Client: The target is a YARHG domain-containing protein from Hyphomicrobiales, and this sequence may be only one domain of it: MKTGRFIALAGALLTFSSAAYADCYEVFGCTERDRFNFEQLANGPNCEFLYMMRNRIYQQHQYCFKTARAIATLGNDNCRFNDVNQVPLSGVERANAATILQVEHAKGCPE
The starting binder is a nanobody: QVQLQESGGGLVQPGGSLRLSCAASGTTFGRFLLGWYRQAPGKERELVASIFDDGFAGYAESVEGRFTISRDNVKNTLYLQMNSLKPEDTAMYYCRDGVFMSWGQGTQVTVSS

Predicted structure:
């Protein structure tokens, strides 16, 4: 066991209720647990996939999307949070969403 | 324990097609993210395609436009249709269910003239 600081995941487990909804990608890790690596993302998924990966993080926390593209791609079924700043992302999830967005920008992906 | 069984690989000429299948025993895939990965000799395993529970399909840039991922929830089977195959697609192909974290034995795809 690398550390007794065993993945903070254990400490947040009950508040996450994440059993069914955390996206896990073997190469990149799980969005709620593992910090995604910029270079791996830049050299793998296409633009549409990166967009989906990033917005699924918000969707899994019931964000109500505002742009036509996000609504068409992910929908707003059962969303609860209209203010992006109120969406209860963890620190790891915020970092991953930011990293994916930075990769989208670096690749020249459509907005 | 869920077992994933890949099949459909083989030897094919450049420009050819193959359809890979992944059958899960003992349970349905459900809402979980499903994916195809590949590993060529001496290379790291890489993501090829994923399909989400709502049917959205994501692809690696290297296979965009040539490969199609799909799922059949009645048969509990994941598919990868591979068209316009190139020598660089030669690899062992694996399917993965993100919840169960186990790898199958894979199915070999070899593209050569």
């Amino acid at each position: 066991m690398k550390t007794g600081r065993f993945i903070a995941l254990a400490g947040a487990l009950l508040t996450f209720s994440s059993a069914a909804y955390a996206d896990c990608y073997e190469v990149f890790g799980c969005t709620e647990r593992d910090r995604f690596n910029f270079e791996q993302l830049a050299n793998g998924p296409n633009c549409e996939f990166l967009y989906m990966m990033r917005n699924r993080i918000y969707q899994q926390h019931q964000y109500c999307f505002k742009t036509a593209r996000a609504i068409a791609t992910l929908g707003n079924d059962n969303c609860r949070f209209n203010d992006v700043n109120q969406v209860p992302l963890s620190g790891v999830e915020r970092a991953n969403a930011a990293t994916i967005l930075q990769v989208e920008h670096a690749k020249g992906c459509p907005e | 324990q869920v077992q994933l069984q890949e099949s459909g690989g083989g030897l094919v000429q450049p420009g050819g097609s193959l359809r890979l299948s992944c059958a899960a025993s003992g349970t349905t895939f459900g809402r979980f993210l499903l994916g195809w990965y590949r590993q060529a000799p001496g290379k790291e395993r890489e993501l090829v395609a994923s399909i989400f529970d709502d049917g959205f399909a994501g692809y690696a840039e290297s296979v965009e436009g040539r490969f199609t991922i799909s799922r059949d929830n009645v048969k509990n089977t994941l598919y990868l249709q591979m068209n316009s195959l190139k020598p660089e697609d030669t690899a062992m192909y694996y399917c993965r269910d993100g919840v169960f974290m186990s790898w199958g034995q894979g199915t070999q795809v070899t593209v050569s003239s």
Where does it sit, and what holds it there?

Consultant: Residues are numbered sequentially along each chain as shown, not by an antibody scheme. The binder covers a target loop, Tyr21 to Phe28, and a helical face that includes Glu48, Phe49, Met52 and Arg56. In the middle, the binder's Phe52 and Phe56 lie on that helical face, and its Asp53 forms a salt bridge with the target's Arg56. Towards the loop, the binder's Arg96 pairs with the target's Glu26, which also meets the binder's Tyr37 and Trp103. At the edge, the binder's Glu61 pairs with the target's Lys107. All of this is modelled: the structures, like the changes in binding I report, are a computer's predictions and not observations.

Client: The first variant has three mutations: leucine in place of Arg31, tyrosine in place of Phe56 and lysine in place of Gly58. Arg31 has no steady contact, Phe56 lies against the target's Glu48, Met52 and Thr73, and Gly58 just grazes its Phe49. Is the effect on affinity positive, negative or null?

Consultant: Negative, by prediction, and strongly so. The model finds no reliable placement for the new side chains, so there are no new contacts to read. Lysine is a long, charged replacement for a residue with no side chain, which may be part of the trouble, but the three changes can't be separated here. The baseline stays as it was.

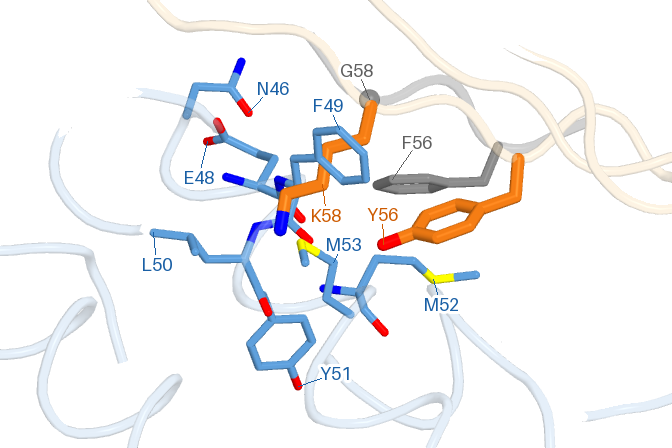
Tyrosine in place of Phe56 and lysine in place of Gly58, laid onto the earlier design's pose, near the target's Asn46, Glu48, Phe49 and Met52; old side chains are gray, new ones orange and target residues blue. Here and below, any dashes link polar atoms that lie close in one sampled model; the text follows the consensus of the predictions, so the two can differ.

Client: Next, isoleucine in place of Ser50, leucine in place of Tyr59 and tyrosine in place of Met101. Ser50 touches the target's Phe49, Tyr59 shares a backbone-to-backbone hydrogen bond with its Asn46, and Met101 lightly meets its Glu26. After these mutations, how well does this binder bind?

Consultant: Probably less well than before. Ile50 reaches the target's Tyr25 as well as Phe49, and the backbone bond at position 59 survives, while Tyr101 finds nothing steady. The extra greasy contact evidently doesn't pay for the rest, though the contacts don't show which mutation costs most. The baseline is unchanged.

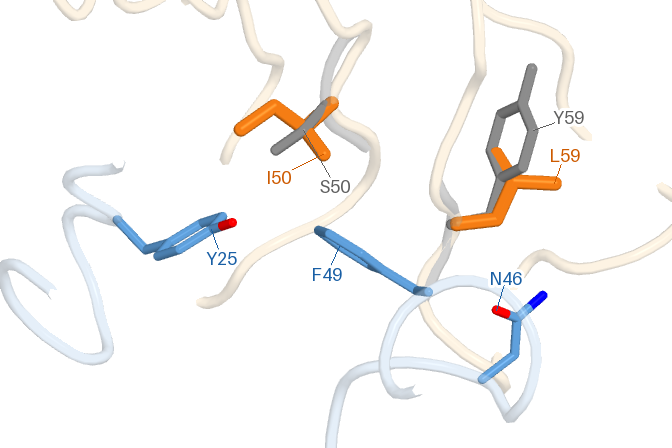
Leucine in place of Tyr59 and isoleucine in place of Ser50, with the target's Tyr25, Asn46 and Phe49.

Client: Now a single mutation, asparagine in place of Asp54, which only brushes the target's Met52 and Thr73. Does it do anything to binding at all?

Consultant: Yes, it is predicted to strengthen it, and by a large margin. The side chain of Asn54 now hydrogen-bonds to the backbone of the target's Thr73. A neutral amide probably suits this spot better than a charged carboxylate. Asn54 is carried forward into the new baseline.

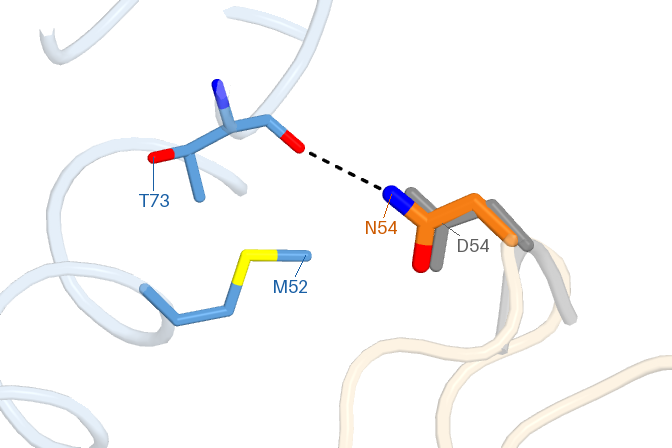
Asparagine in place of Asp54, with the target's Met52 and Thr73.

Client: On that baseline, put leucine in place of Phe32, threonine in place of Ser50 and glutamate in place of Gly58. Phe32 rests on the target's Tyr21, while Ser50 and, more faintly, Gly58 meet its Phe49. Is this harmful or helpful?

Consultant: Harmful, apparently, with a large predicted loss. The modelled complex no longer settles into a dependable arrangement, so none of the three new residues has a contact worth quoting. A charged side chain beside the target's aromatic Phe49 is a plausible problem, but the blame can't be assigned within this group. The Asn54 design remains the baseline.

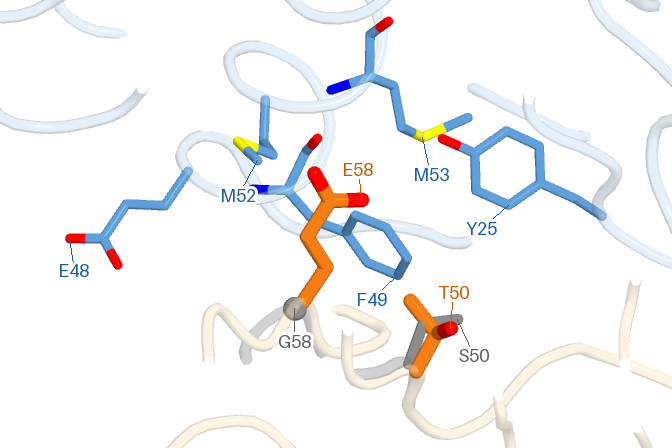
Glutamate in place of Gly58 and threonine in place of Ser50, laid onto the earlier design's pose, with the target's Tyr25, Glu48, Phe49 and Met52.

Client: Then alanine in place of Phe32, phenylalanine in place of Leu33 and tyrosine in place of Gly58. Phe32 covers the target's Tyr21, Leu33 sits against its Tyr25, and Gly58 is at the fringe of its Phe49. Does this weaken the interaction between the binder and the target?

Consultant: Yes, it is predicted to weaken the interaction, and severely. Again the model can't place the changed residues with any certainty. Alanine is too small to replace the surface Phe32 offered, which may contribute, but so may either of the other two. Nothing is carried forward.

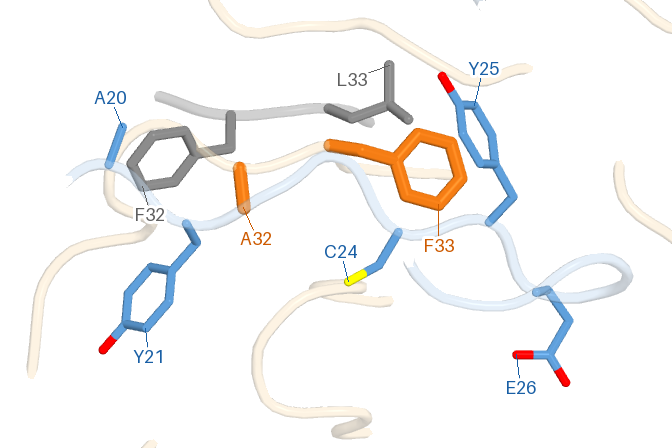
Phenylalanine in place of Leu33 and alanine in place of Phe32, with the target's Tyr21, Cys24, Tyr25 and Glu26.

Client: What about tyrosine in place of Phe32, tyrosine in place of Phe56 and lysine in place of Gly58? The contacts at stake are Phe32 with the target's Tyr21, Phe56 with its Glu48, Met52 and Thr73, and the slight touch of Gly58 on its Phe49. Is the effect on affinity positive, negative or null?

Consultant: Negative, on the model's reckoning, and large. No trustworthy contacts come out for any of the three. Both tyrosines keep an aromatic ring, so lysine is the bigger chemical departure, though this variant alone can't convict it. The baseline holds.

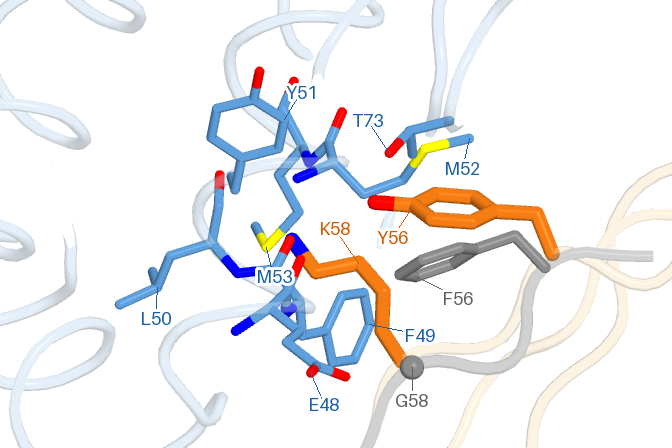
Tyrosine in place of Phe56 and lysine in place of Gly58, laid onto the earlier design's pose, with the target's Glu48, Phe49, Met52 and Thr73.

Client: Take position 59 by itself: asparagine in place of Tyr59, whose listed contact is the backbone-to-backbone bond with the target's Asn46. After that, how well does the binder bind?

Consultant: Probably less well than before; the predicted loss is plain but not extreme. The backbone bond is still there with Asn59, so the listed contacts don't explain the drop. Tyrosine stays in the baseline.

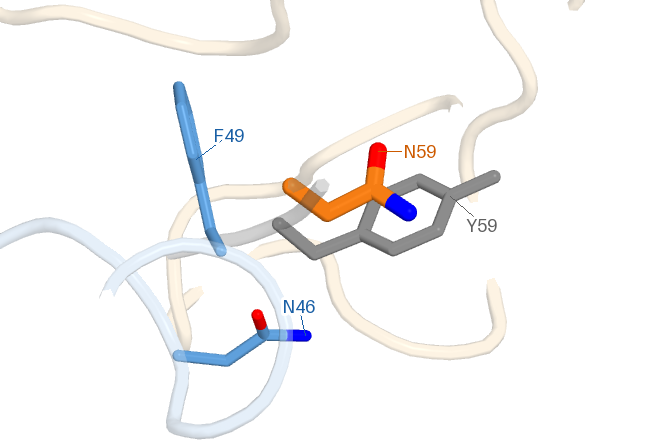
Asparagine in place of Tyr59, with the target's Asn46 and Phe49.

Client: Another single mutation: tryptophan in place of Asp53, which forms the salt bridge with the target's Arg56. Does it do anything to binding at all?

Consultant: Yes, it weakens it greatly, according to the prediction. The model has no firm position for Trp53. Tryptophan carries no charge to answer the target's arginine, and it is far bulkier, so the loss of the ion pair is a likely cause. Asp53 is kept.

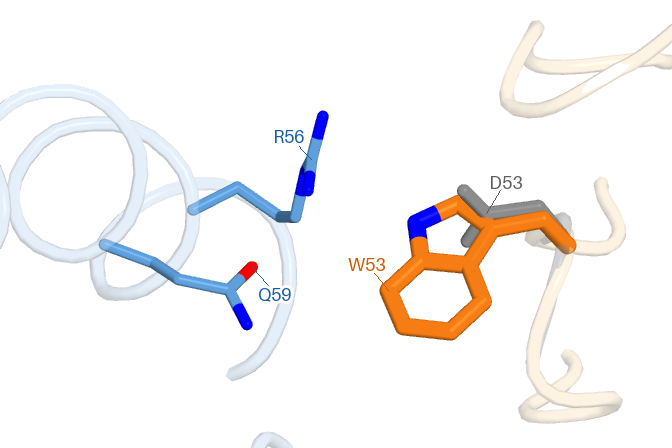
Tryptophan in place of Asp53, with the target's Arg56 and Gln59.

Client: Consider methionine in place of Phe52, glutamate in place of Asp53 and isoleucine in place of Tyr59. Phe52 now lies across the target's Tyr25, Phe49, Met52 and Arg56; Asp53 holds its Arg56; Tyr59 has the backbone bond to its Asn46. Harmful or helpful?

Consultant: Harmful, apparently, and the predicted loss is large. Glu53 keeps the salt bridge and Ile59 the backbone bond, and Leu33 picks up the target's Asp23. Met52 of the binder, however, touches only the target's Met52 and Arg56. Losing the aromatic ring's broader contact may matter, but three mutations came together. The baseline does not move.

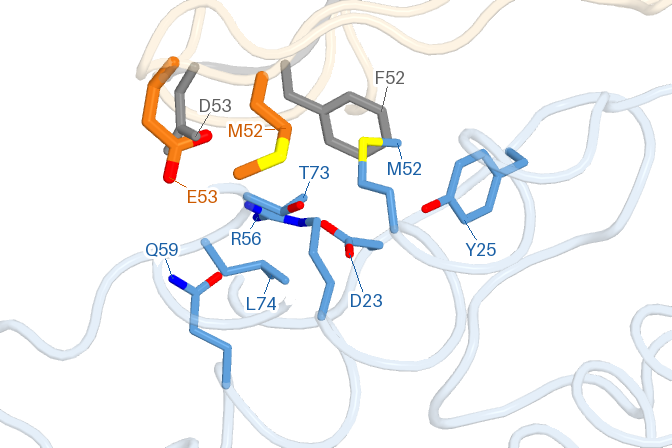
Methionine in place of Phe52 and glutamate in place of Asp53, with the target's Asp23, Tyr25, Met52 and Arg56.

Client: Now leucine in place of Phe56, alone. Phe56 covers the target's Glu48, Met52 and Thr73. Does this weaken the interaction?

Consultant: Yes, the interaction is predicted to weaken, plainly though not drastically. Leu56 still meets the target's Met52 and Thr73 but loses Glu48. Nearby, Phe52 lets go of the target's Tyr25 and Asn54 loses its bond to the backbone of Thr73. Leucine is smaller and not aromatic, so it probably fills this spot less well. Phe56 remains.

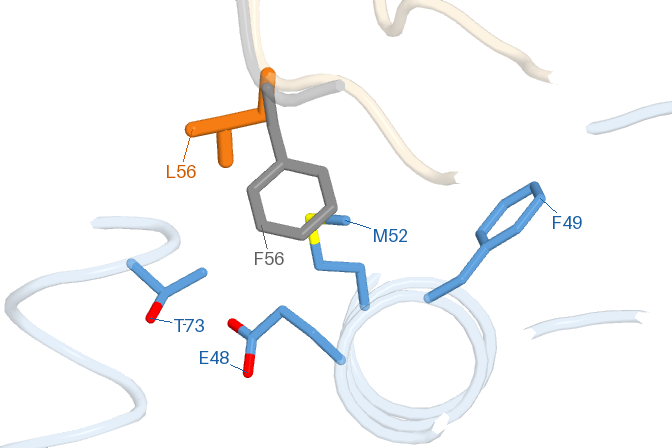
Leucine in place of Phe56, with the target's Glu48, Phe49, Met52 and Thr73.

Client: Try leucine in place of Phe32, asparagine in place of Leu33 and leucine in place of Val99. Phe32 sits on the target's Tyr21, Leu33 on its Tyr25, and Val99 has no steady contact. Is the effect on affinity positive, negative or null?

Consultant: Positive, as predicted, and clearly so. Leu32 spans the target's Tyr21 and Ala22, Asn33 hydrogen-bonds to its Asp23, and Leu99 makes faint contact with its Tyr21. A polar side chain facing an acidic one is a sensible exchange, though the gain belongs to the group. All three mutations join Asn54 in the new baseline.

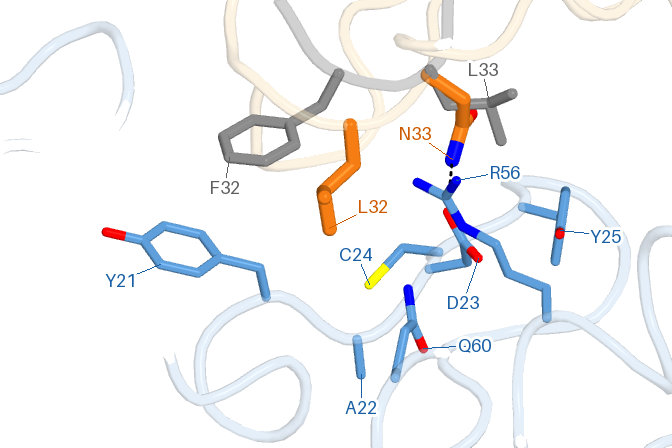
Leucine in place of Phe32 and asparagine in place of Leu33, with the target's Tyr21, Ala22, Asp23 and Tyr25.

Client: From there, serine in place of Asp53, valine in place of Tyr59 and tyrosine in place of Arg96. Asp53 and Arg96 form salt bridges with the target's Arg56 and Glu26, and Tyr59 has its backbone bond to Asn46. How well does this variant bind?

Consultant: Probably much less well than before. The model offers no settled contacts for the new residues. Both charged partners are replaced by uncharged ones, so two ion pairs become impossible, which likely accounts for part of the loss. The baseline stands.

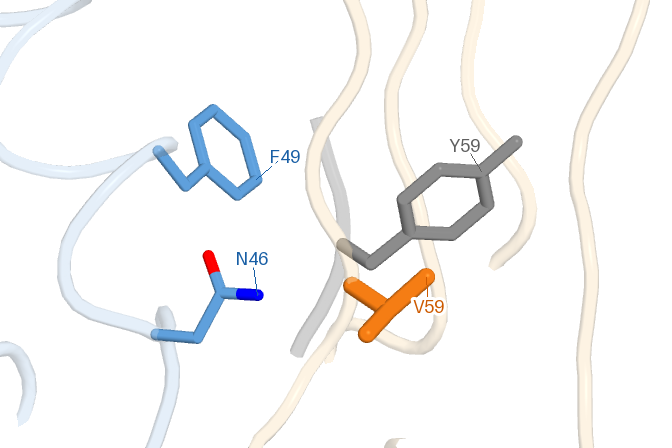
Valine in place of Tyr59, with the target's Asn46 and Phe49.

Client: And serine in place of Asn33, aspartate in place of Gly58 and threonine in place of Arg96? Asn33 bonds to the target's Asp23, Gly58 skims its Phe49, and Arg96 pairs with its Glu26. Does this do anything to binding at all?

Consultant: Yes, it is predicted to weaken it, by a wide margin. No contact of the three can be modelled with assurance. Threonine can't offer the positive charge that the target's Glu26 had opposite it, but the other two mutations may share the blame. None is kept.

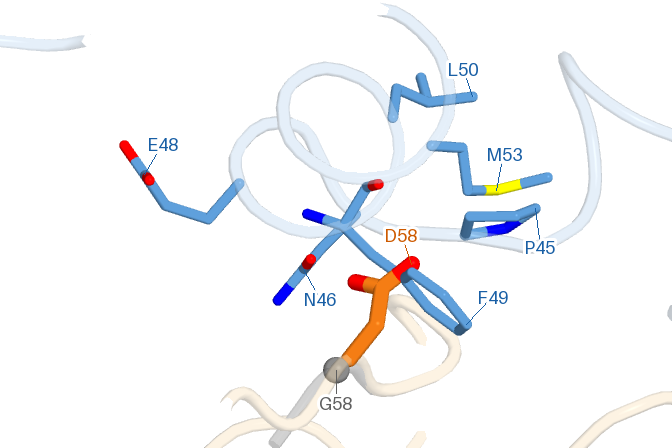
Aspartate in place of Gly58, laid onto the earlier design's pose, with the target's Asn46, Glu48, Phe49 and Met53.

Client: Position 53 again, by itself: threonine in place of Asp53, the salt-bridge partner of the target's Arg56. Harmful or helpful?

Consultant: Harmful, apparently; the predicted loss is plain. Thr53 has only a marginal touch on the target's Arg56, and Leu32 drops its contact with Tyr21. Without a negative charge there is no ion pair, the likeliest reason. Aspartate stays.

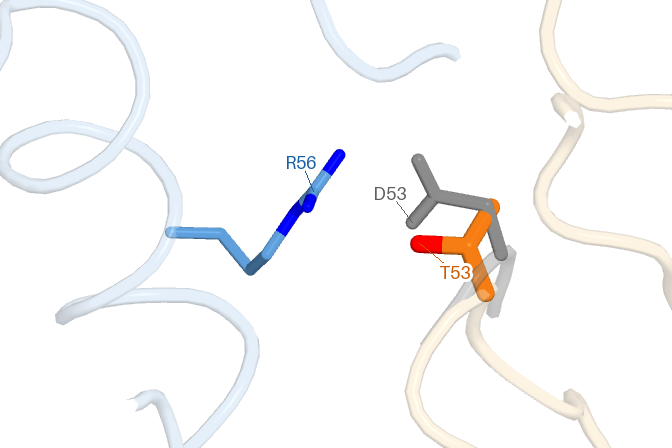
Threonine in place of Asp53, with the target's Arg56.

Client: Next, arginine in place of Asn33, tryptophan in place of Phe56 and leucine in place of Tyr59. Asn33 bonds to the target's Asp23, Phe56 covers its Glu48, Met52 and Thr73, and Tyr59 has the backbone bond to its Asn46. Does this weaken the interaction?

Consultant: Yes, the prediction is a much weaker interaction. Yet Arg33 gains a salt bridge with the target's Asp23, a side-chain bond to the backbone of Cys24 and contact with Tyr25. Trp56 adds Phe49 to the old contacts, and the backbone bond persists. Only Leu32's hold on Tyr21 disappears. The contacts don't explain so large a loss, and the baseline is retained.

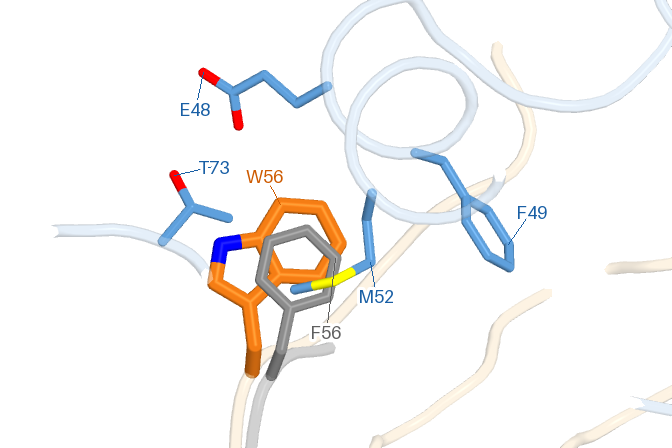
Tryptophan in place of Phe56, with the target's Glu48, Phe49, Met52 and Thr73.

Client: Then tyrosine in place of Leu32, leucine in place of Asn33 and tyrosine in place of Phe56. Leu32 covers the target's Tyr21 and Ala22, Asn33 bonds to its Asp23, and Phe56 meets its Glu48, Met52 and Thr73. Positive, negative or null?

Consultant: Negative, the model expects, to a plain degree. Tyr32 keeps the target's Tyr21 but not Ala22, and Leu33 turns to Tyr25. Tyr56 hydrogen-bonds to both the side chain and the backbone of Glu48 while still touching Met52 and Thr73. Leucine can't hydrogen-bond to the target's Asp23, a possible cost that those new bonds don't cover. The baseline is the same.

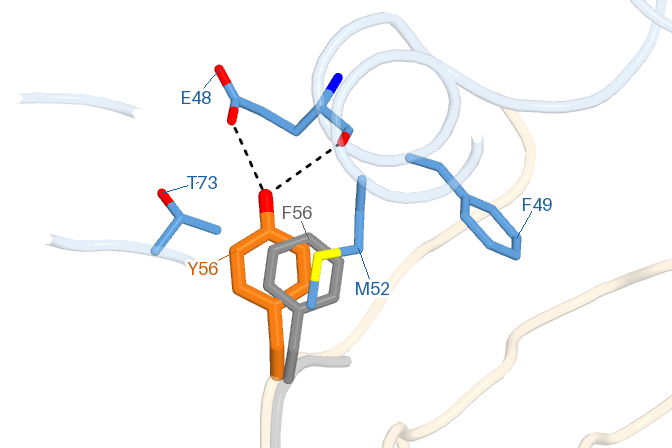
Tyrosine in place of Phe56, with the target's Glu48, Phe49, Met52 and Thr73.

Client: Lysine in place of Gly58, with nothing else changed. Glycine only grazes the target's Phe49. After this mutation, how well does the binder bind?

Consultant: Probably far less well than before. The model can't position Lys58 reliably, so there is no contact to inspect. Here the mutation stands alone, so the loss is its own; a long charged chain where there was none probably doesn't fit. Glycine stays.

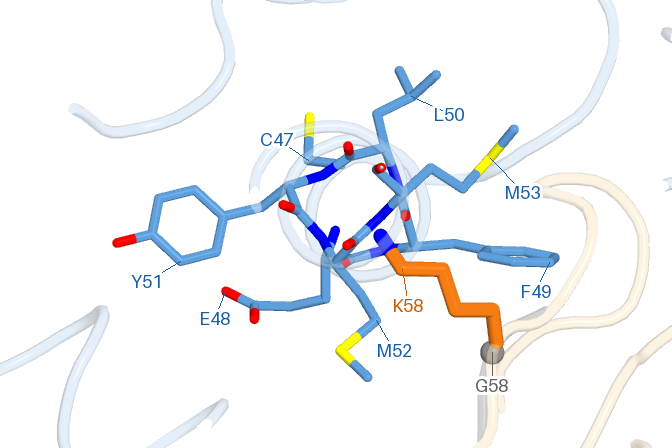
Lysine in place of Gly58, laid onto the earlier design's pose, with the target's Glu48, Phe49, Met52 and Met53.

Client: Which design is best overall, then?

Consultant: The baseline with Leu32, Asn33, Asn54 and Leu99, predicted to bind far better than the start: QVQLQESGGGLVQPGGSLRLSCAASGTTFGRLNLGWYRQAPGKERELVASIFDNGFAGYAESVEGRFTISRDNVKNTLYLQMNSLKPEDTAMYYCRDGLFMSWGQGTQVTVSS

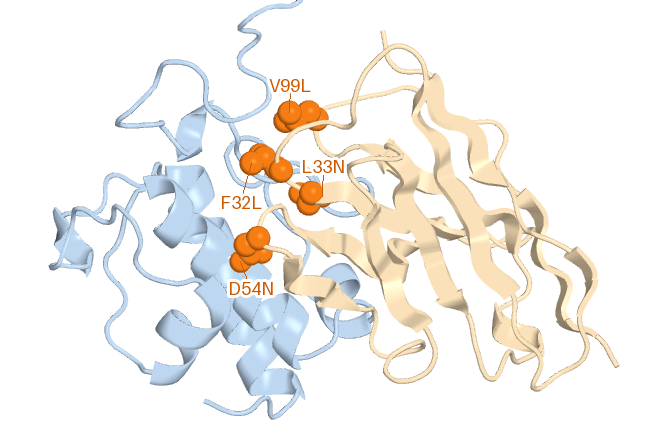
The whole final complex, with the target in pale blue, the binder in pale orange and the side chains that differ from the start as orange spheres.

Client: So what does this target want from a binder?

Consultant: The predictions favor a small aspartate at binder position 53 for the target's Arg56: tryptophan and threonine each lose on their own. They favor phenylalanine at 56, over the target's Glu48, Met52 and Thr73. Leucine alone is worse there, and tyrosine and tryptophan appear only in losing groups. Phenylalanine at 52 looks worth keeping too, on thinner evidence.

Asparagine at 54, reaching the backbone of the target's Thr73, is the clearest single gain. Near the target's Tyr21 to Asp23, the trio of Leu32, Asn33 and Leu99 helps as a set, with no credit assignable to one member. Arg96 opposite the target's Glu26 should probably stay positive, though it was only replaced alongside other mutations.

Keep glycine at 58. Lysine alone is very costly, and glutamate, tyrosine and aspartate all sit in groups that fail. Keep tyrosine at 59 as well: asparagine alone loses, for reasons the contacts don't reveal. Tyr37, Leu47, Glu61, Glu64 and Trp103 also line the modelled interface, but were never varied, so their importance is untested. Above all, avoid bulk at 58, avoid losing the charge at 53, and don't assume that more contacts mean tighter predicted binding.